Side-chain edits at the interface between a minibinder and a bacterial MarR-type protein

The target is a bacterial HTH marR-type domain-containing protein, represented by this sequence: MKSSDWRVFVYLSHHQNSTLAPICEFYQMDKAILSRVVSKLAKLEYIEFLKADDKREKIITLSAKGKEIFFDANVCIRKYEKEILDILDEQDQEVLLKLLDYINEKI

The starting design is a helical minibinder of 77 residues: QLSPSEAAIAALLAIAIGVSYVIRKGKSKKELKKLLKLIQKLKKRFPDEFDEFFDEDDEEGNLFLSFFFSAEAYLLQ

Predicted complex (target, then binder):
Amino acid sequence: MKSSDWRVFVYLSHHQNSTLAPICEFYQMDKAILSRVVSKLAKLEYIEFLKADDKREKIITLSAKGKEIFFDANVCIRKYEKEILDILDEQDQEVLLKLLDYINEKI
Amino acid sequence: QLSPSEAAIAALLAIAIGVSYVIRKGKSKKELKKLLKLIQKLKKRFPDEFDEFFDEDDEEGNLFLSFFFSAEAYLLQ
Repeated sequence: MKSSDWRVFVYLSHHQNSTLAPICEFYQMDKAILSRVVSKLAKLEYIEFLKADDKREKIITLSAKGKEIFFDANVCIRKYEKEILDILDEQDQEVLLKLLDYINEKI
Repeated sequence: QLSPSEAAIAALLAIAIGVSYVIRKGKSKKELKKLLKLIQKLKKRFPDEFDEFFDEDDEEGNLFLSFFFSAEAYLLQ
């Protein structure tokens, strides 16, 4: 699964029913790239189409299968999040954030 | 001494720790946006060093991309 596929899962986990346009706008993604990702995920049955009538763009949502995949992957990512954070104690985490703010201002 | 690739990895790890700290402490969306924007600044300024970590078409996926893309969810609230 490509990292761009993950962005679609993340967006739909938060905005359950969406067309493509808000997703493209939020991530600054090429619509053609997003359309290919959506088609791929629909083939894998991770995304479902909810038909809006007539001229409106298709509404997409996570399927039950897609929600399960997202939940399992999110558990793994939260584990890594905790492991990465625990490398430093809270005092050093605060110092690191200040250093990152300083670097951000200088570049 | 660090090679350019080793320096890029160290920077991404440092930013990941900062992102995790911001999320865990419930700090503002603005602080999270600043950290995510720092990644974009580094990518723009040092493309040779950072582009391998941000190939969005990589079939295997990238741990840094997956992590930072999950962090973006906190901006959707």

The site is mostly helical and draws on both ends of the target chain. The N-terminal part contributes Met1 to Ser3, Trp6, Arg7 and a group of ring-bearing residues, including Tyr11, His14, His15 and Phe26. The C-terminal part, from Ala73 to Ile107, mixes leucines and isoleucines with acidic and other polar side chains. All structures and binding effects described here are computed, and none has been measured. Edited positions always belong to the binder, and the residues they contact belong to the target.

1. The first design combines p.Ala14Glu, p.Asp58Thr and p.Leu65Met. Binder Ala14 grazes target Leu96 and Leu100, Asp58 lies at the edge of Lys2 and Ser3, and Leu65 rests against Ser3. Predicted binding is far weaker than for the starting design, which is retained. No reliable bound arrangement emerges. A charged glutamate beside two leucines is a plausible cause, although the edits cannot be separated.

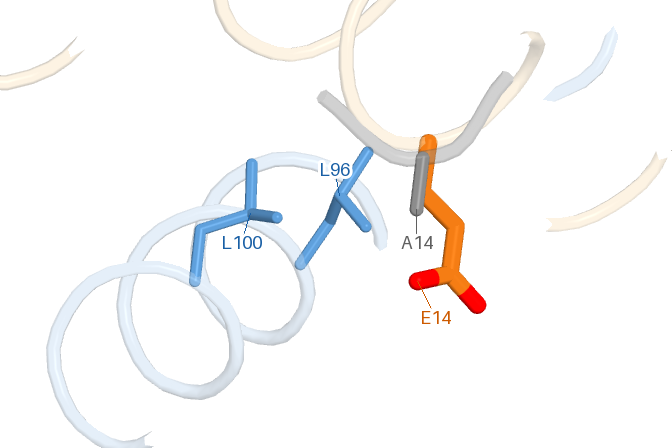
The p.Ala14Glu edit beside target Leu96 and Leu100, with the old side chain in gray, the new one in orange and target residues in blue. The close-ups each come from a single predicted structure, whose polar contacts are dashed; the text counts only contacts that most of the models share.

2. Again from the starting design come p.Gly18Met, p.Ser20Met and p.Leu38Ile. Binder Gly18 just reaches target Leu96, Leu97 and Leu100, Ser20 meets Leu85, and Leu38 lies against Leu100, Asn104 and Ile107. The design ranks far lower and is discarded. Its placement on the target is uncertain, so contacts offer no explanation, though methionine may need more room than the glycine position allows.

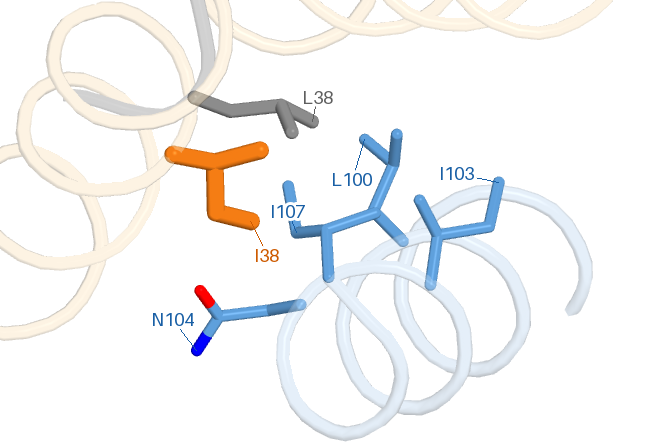
The p.Leu38Ile edit with target Leu100, Ile103, Asn104 and Ile107.

3. The next edits are p.Lys25Arg, p.Ser66Arg and p.Ser70Asn. Binder Lys25 forms a salt bridge with target Glu90, Ser66 brushes Ser3, Trp6 and Ile77, and Ser70 hydrogen-bonds to Trp6 while touching Ile77. Predicted binding is stronger, making this the best design so far. Arg25 keeps the salt bridge, Arg66 lies against Trp6 and Ile77 and hydrogen-bonds to the Met1 backbone, and Asn70 bonds to both Trp6 and Asn74. The longer side chains probably span gaps that serine leaves open.

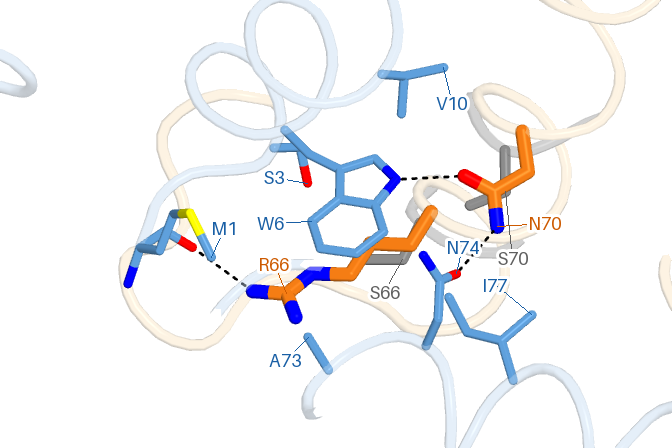
The p.Ser70Asn and p.Ser66Arg edits with target Met1, Trp6, Asn74 and Ile77.

4. This design carries p.Ala14Gln, p.Asp58Tyr and p.Leu76Ala. Binder Ala14 lightly contacts target Leu96 and Leu100, Asp58 skims Met1 to Ser3, and Leu76 nestles among Tyr11, His14, His15 and Phe26. The combination is predicted to be very harmful and is dropped. No dependable complex is obtained. Crowding at position 14 or lost hydrophobic packing at position 76 could be responsible.

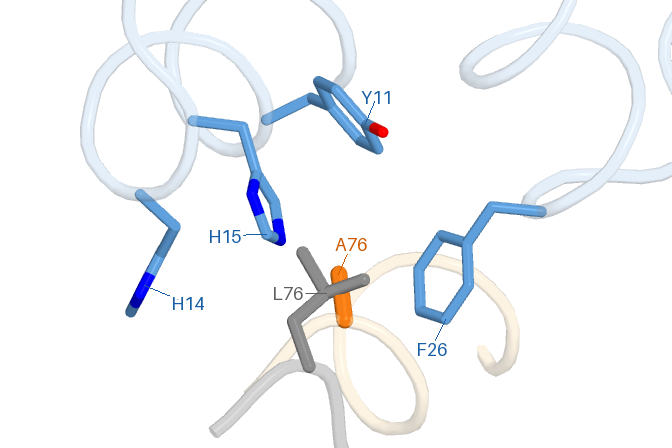
The p.Leu76Ala edit, laid onto the earlier design's pose, with target Tyr11, His14, His15 and Phe26.

5. The single edit p.Arg66Phe replaces the arginine that bonds to the target's Met1 backbone and leans on Trp6 and Ile77. The design ranks lower, so arginine stays. Phe66 touches Ser3 and Trp6 but gives up Ile77 and the hydrogen bond. This position seems to suit a flexible chain ending in a hydrogen-bond donor better than a rigid nonpolar ring.

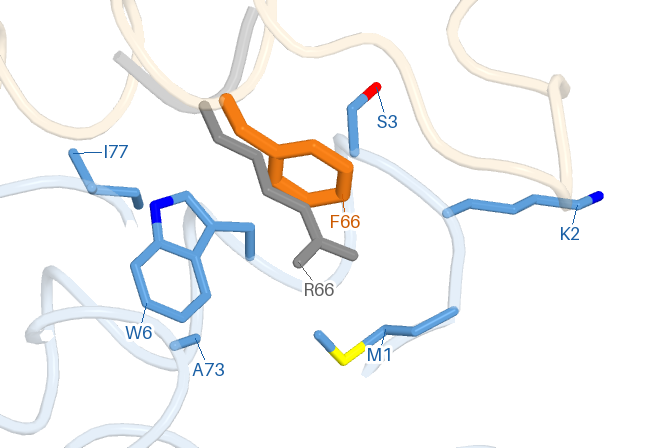
The p.Arg66Phe edit with target Met1, Ser3, Trp6 and Ile77.

6. With p.Ala73Gly, the binder loses a methyl group where helix 4 meets target His14. The edit is predicted to be helpful and is carried forward. Gly73 now hydrogen-bonds to His14 through its backbone. Glycine usually costs some helix stability, but here the missing side chain probably lets the histidine approach the main chain.

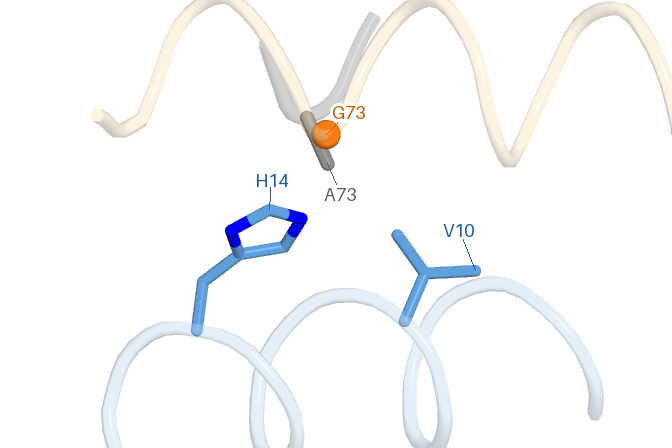
The p.Ala73Gly edit with target Val10 and His14.

7. In helix 2, p.Lys41Leu replaces a lysine that touches target Ile107 and hydrogen-bonds to both the side chain and backbone of Asn104. Predicted binding is weaker, and lysine is retained. Leu41 still meets Ile107, but its side chain cannot form hydrogen bonds, and binder Lys34 also loses its backbone bond to Asn104. The polar contacts around this asparagine appear to matter more than added hydrophobicity.

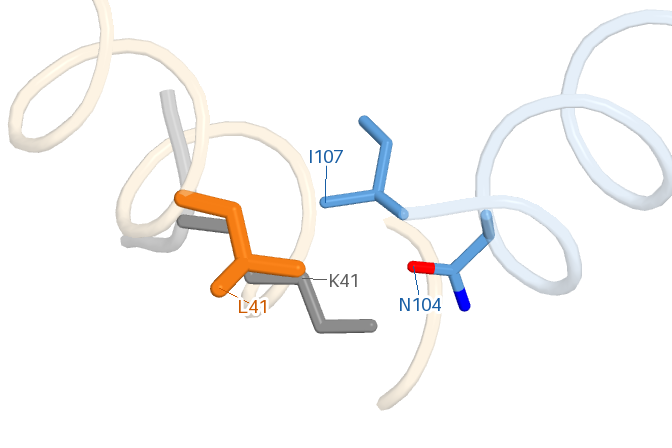
The p.Lys41Leu edit with target Asn104 and Ile107.

8. The edits p.Asp57Ile, p.Glu59Ile and p.Leu76Phe come together. Binder Asp57 grazes target Lys2, Glu59 pairs backbone to backbone with Met1, and Leu76 contacts Tyr11, His14, His15 and Phe26. The design ranks lower than the best design so far and is set aside. Ile59 adds packing against Met1 to Ser3 and Trp6, while Ile57 only brushes Met1. However, Phe76 no longer meets His14, and binder Gly73 loses its bond to that histidine, suggesting that the larger ring disturbs the local fit.

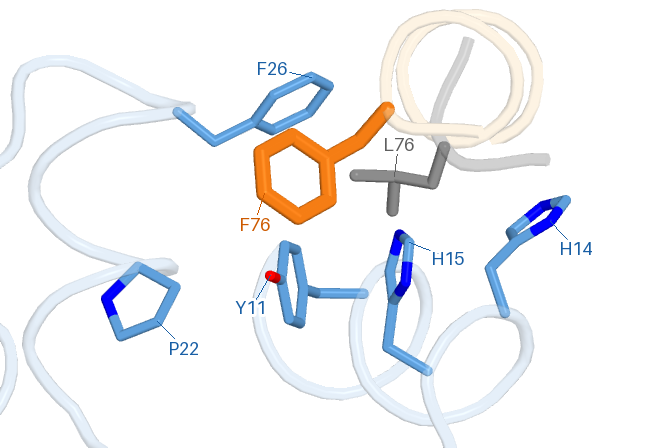
The p.Leu76Phe edit with target Tyr11, His14, His15, Pro22 and Phe26.

9. Another design joins p.Lys27Asn, p.Glu31Tyr and p.Leu38Tyr. Binder Lys27 forms a salt bridge with target Glu94, Glu31 sits near the like-charged Asp101, and Leu38 contacts Leu100, Asn104 and Ile107. Predicted binding is much weaker, and none of the edits is kept. Asn27 has no lasting partner, Tyr31 packs and hydrogen-bonds at Leu97, and Tyr38 keeps the leucine's neighbours. Binder Leu35 loses Leu97 and Leu100, so the bulky tyrosines may prop helix 2 away, compounding the lost salt bridge.

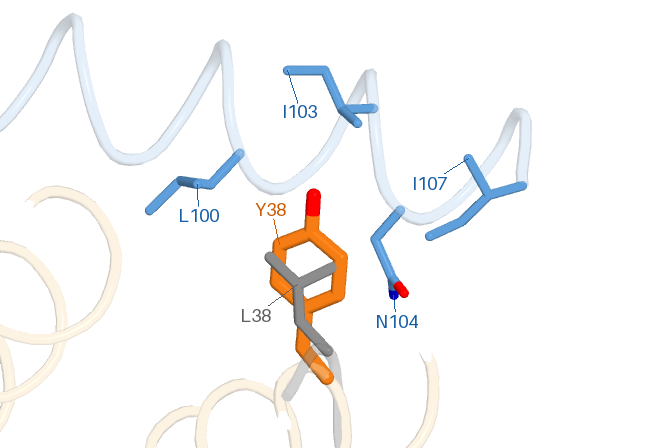
The p.Leu38Tyr edit with target Leu100, Ile103, Asn104 and Ile107.

10. Here the edits are p.Asp58Trp, p.Glu59Met and p.Asn70Gln. Binder Asp58 skims target Met1 to Ser3, Glu59 shares a backbone hydrogen bond with Met1, and Asn70 bonds to Trp6 and Asn74. The set is predicted to be harmful and is not adopted. Trp58 finds no stable contact, Met59 exchanges its hydrogen bond for packing, and Gln70 lies against target Phe70 without the asparagine's bonds. An extra methylene may carry the amide past its partners.

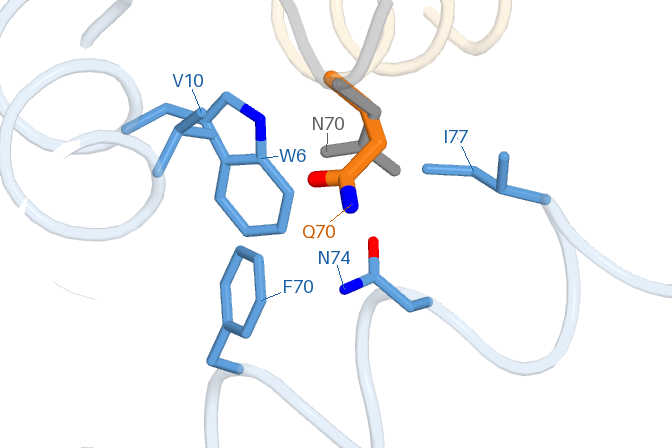
The p.Asn70Gln edit with target Trp6, Phe70, Asn74 and Ile77.

11. This design introduces p.Tyr21Ile, p.Asn62Gln and p.Phe64Leu. Binder Tyr21 lies across target Glu90, Gln93, Glu94 and Leu97 and hydrogen-bonds to Glu94. Asn62 bonds through its backbone to Ser3, and Phe64 has no regular partner. The design ranks higher, and all three edits are kept. Ile21 contacts Leu85, Gln93 and Leu97, and binder Arg25 gains a salt bridge with Glu94. Neither Gln62 nor Leu64 holds a contact, so a better hydrophobic match at position 21 is a reasonable but unisolated explanation.

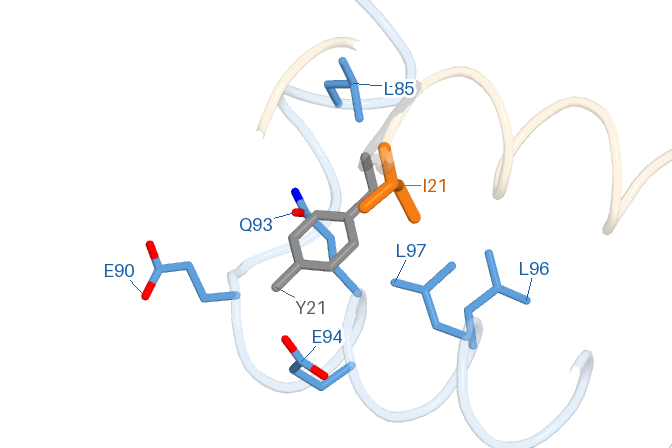
The p.Tyr21Ile edit with target Leu85, Gln93, Glu94 and Leu97.

12. Next come p.Ile39Met, p.Phe67Met and p.Glu72Gln. Binder Ile39 has no consistent contact, Phe67 meets target Ile77 and Glu81, and Glu72 touches Tyr27 and forms a salt bridge with Arg7. With stronger predicted binding, this becomes the best design so far. Met67 extends its reach to Tyr80 and Ile84, Met39 remains unengaged, and Gln72 gives up the salt bridge. The flexible methionine at position 67, along with new hydrogen bonds such as that from binder Glu60 to Tyr80, may outweigh the loss.

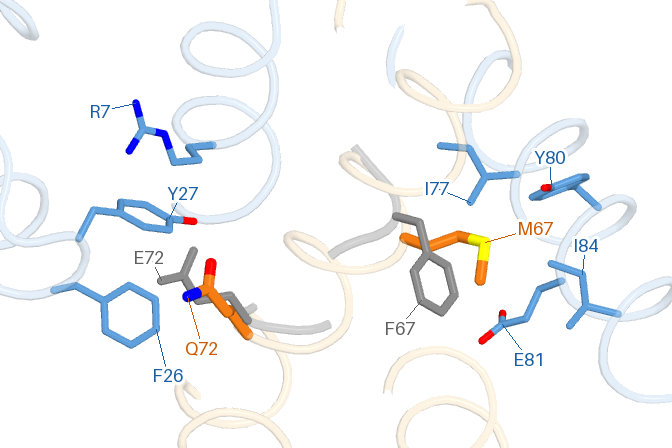
The p.Phe67Met and p.Glu72Gln edits with target Arg7, Tyr27, Ile77, Tyr80, Glu81 and Ile84.

13. Two reversions, p.Ile21Tyr and p.Arg25Lys, accompany p.Gly73Ser. Binder Ile21 touches target Gln93 and Leu97, Arg25 engages the Glu90 backbone, Gln93 and Glu94, and Gly73 bonds to His14. The design ranks lower and is discarded. Tyr21 adds contacts with Leu85 and Glu94, Lys25 engages only Glu90, and Ser73 bonds to His14 through its side chain. Since each edit replaces a residue from an earlier improvement and each still makes contact, the cause is unclear.

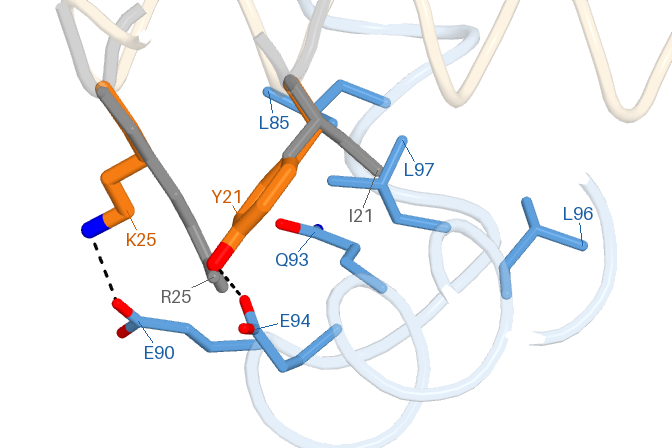
The p.Ile21Tyr and p.Arg25Lys edits with target Leu85, Glu90, Gln93, Glu94 and Leu97.

14. The edits p.Ala11Leu, p.Leu32Met and p.Phe69Leu follow. Binder Ala11 and Leu32 lack lasting contacts, while Phe69 rests on target Ser3, Trp6 and Arg7. Together they are predicted to be helpful, and all are carried forward. Leu11 reaches Ile103, Leu69 preserves the ring's contacts, and Met32 finds no partner. The new hydrophobic contact may contribute, as may a regained salt bridge between binder Lys27 and target Glu94.

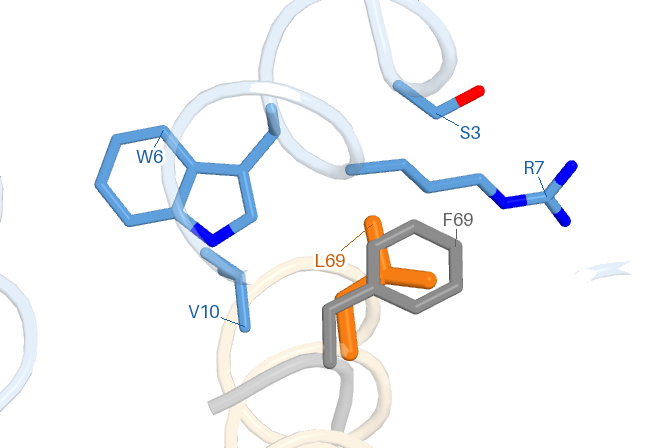
The p.Phe69Leu edit with target Ser3, Trp6, Arg7 and Val10.

15. This design combines p.Ala14Glu, p.Leu38Phe and p.Leu76Ala. Binder Ala14 grazes target Leu96 and Leu100, Leu38 meets Leu100, Asn104 and Ile107, and Leu76 contacts Tyr11, His14, His15 and Phe26. Predicted binding is far weaker, leaving the best design so far unchanged. The binder cannot be placed with confidence. A charge beside leucines, extra bulk at position 38 and lost packing at position 76 could each play a part.

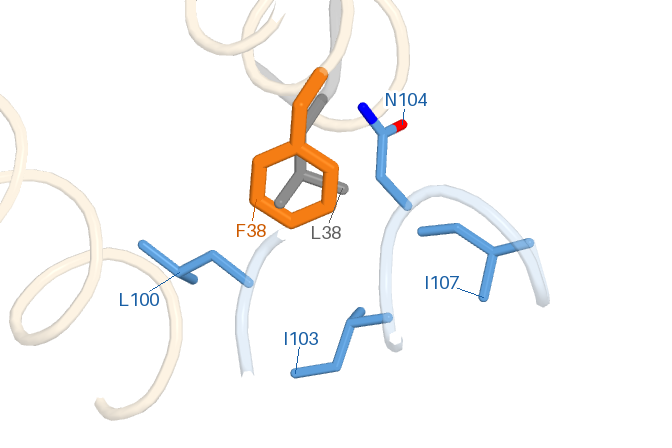
The p.Leu38Phe edit, laid onto the earlier design's pose, with target Leu100, Ile103, Asn104 and Ile107.

16. The next set is p.Leu35Ala, p.Gly61Val and p.Arg66Phe. Binder Leu35 touches target Leu100, Gly61 has no regular contact, and Arg66 engages Met1, Trp6 and Ile77. The design ranks far lower and is dropped. It yields no trustworthy pose. Because p.Arg66Phe alone carries a smaller penalty in design 5, the other edits probably add to it, perhaps through lost packing or valine's poor fit in a helix.

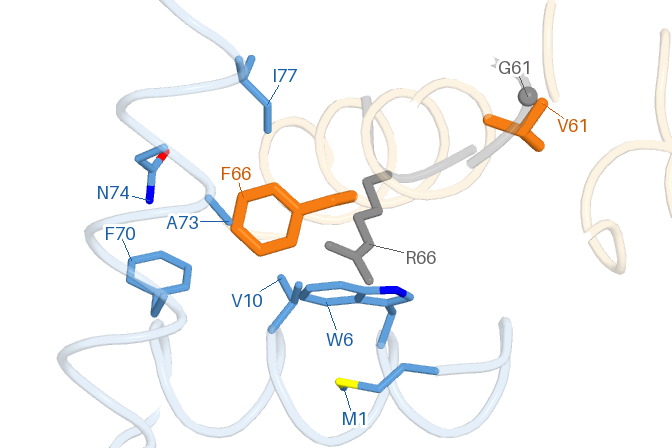
The p.Arg66Phe and p.Gly61Val edits with target Met1, Trp6, Asn74 and Ile77.

17. The edits p.Ile15Ser, p.Arg25Glu and p.Lys34Gln are made together. Binder Ile15 brushes target Leu100, Arg25 forms a salt bridge with Glu90 and bonds to Gln93, and Lys34 pairs with Asp101 while its backbone bonds to Asn104. The set is predicted to be harmless, ranking about the same, and is not adopted. Ser15 still brushes Leu100, Glu25 sits near the like-charged Glu94, and Gln34 adds a side-chain bond to Asn104. Both salt bridges may be worth little, or their loss may be offset by that bond and by binder Glu31 no longer lying close to Asp101.

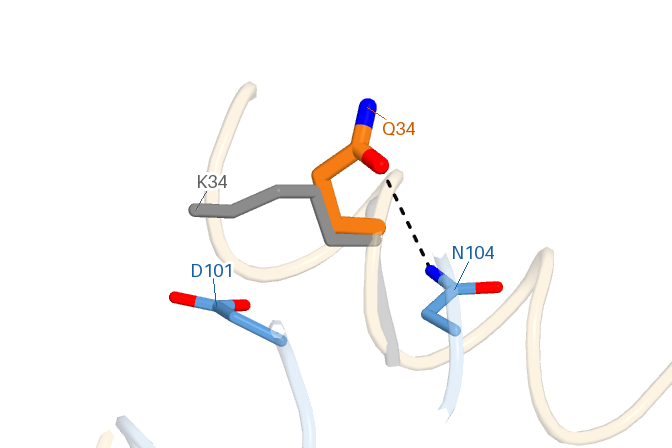
The p.Lys34Gln edit with target Asp101 and Asn104.

Design 14 is the best overall, ranking far higher than the starting design and having a confidently predicted interface. Its sequence is: QLSPSEAAIALLLAIAIGVSIVIRRGKSKKEMKKLLKLMQKLKKRFPDEFDEFFDEDDEEGQLLLRMFLNAQGYLLQ

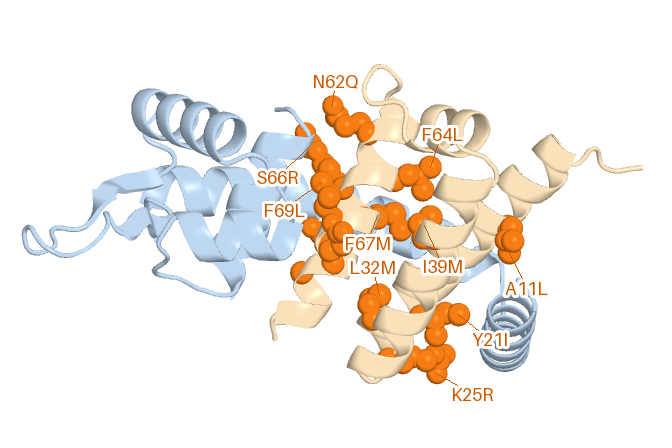
The whole final complex, with the target in pale blue, the binder in pale orange and side chains that differ from the start as orange spheres.

The predictions favor a binder that covers the target's C-terminal hydrophobic surface with aliphatic side chains, here Leu11, Ile17, Ile21, Leu35 and Leu38, while binder Lys41 hydrogen-bonds to target Asn104. Along binder helix 4, they favor arginine at 66 and asparagine at 70 around target Trp6, flexible methionine at 67 beside target Tyr80, and glycine at 73 with leucine at 76 near target His14. Only the preferences at binder positions 41, 66 and 73 rest on single edits, and the others are inferred from combinations.

The predictions disfavor replacing the hydrogen-bond donors at binder positions 41 and 66 with the nonpolar residues tried. They also disfavor designs with a longer polar residue at 14, glutamine at 70, or any tested substitute for leucine at 38 or 76, although these edits never occur alone. The salt bridges made by binder positions 25, 34 and 72 appear more dispensable than well-fitted packing and well-placed hydrogen bonds.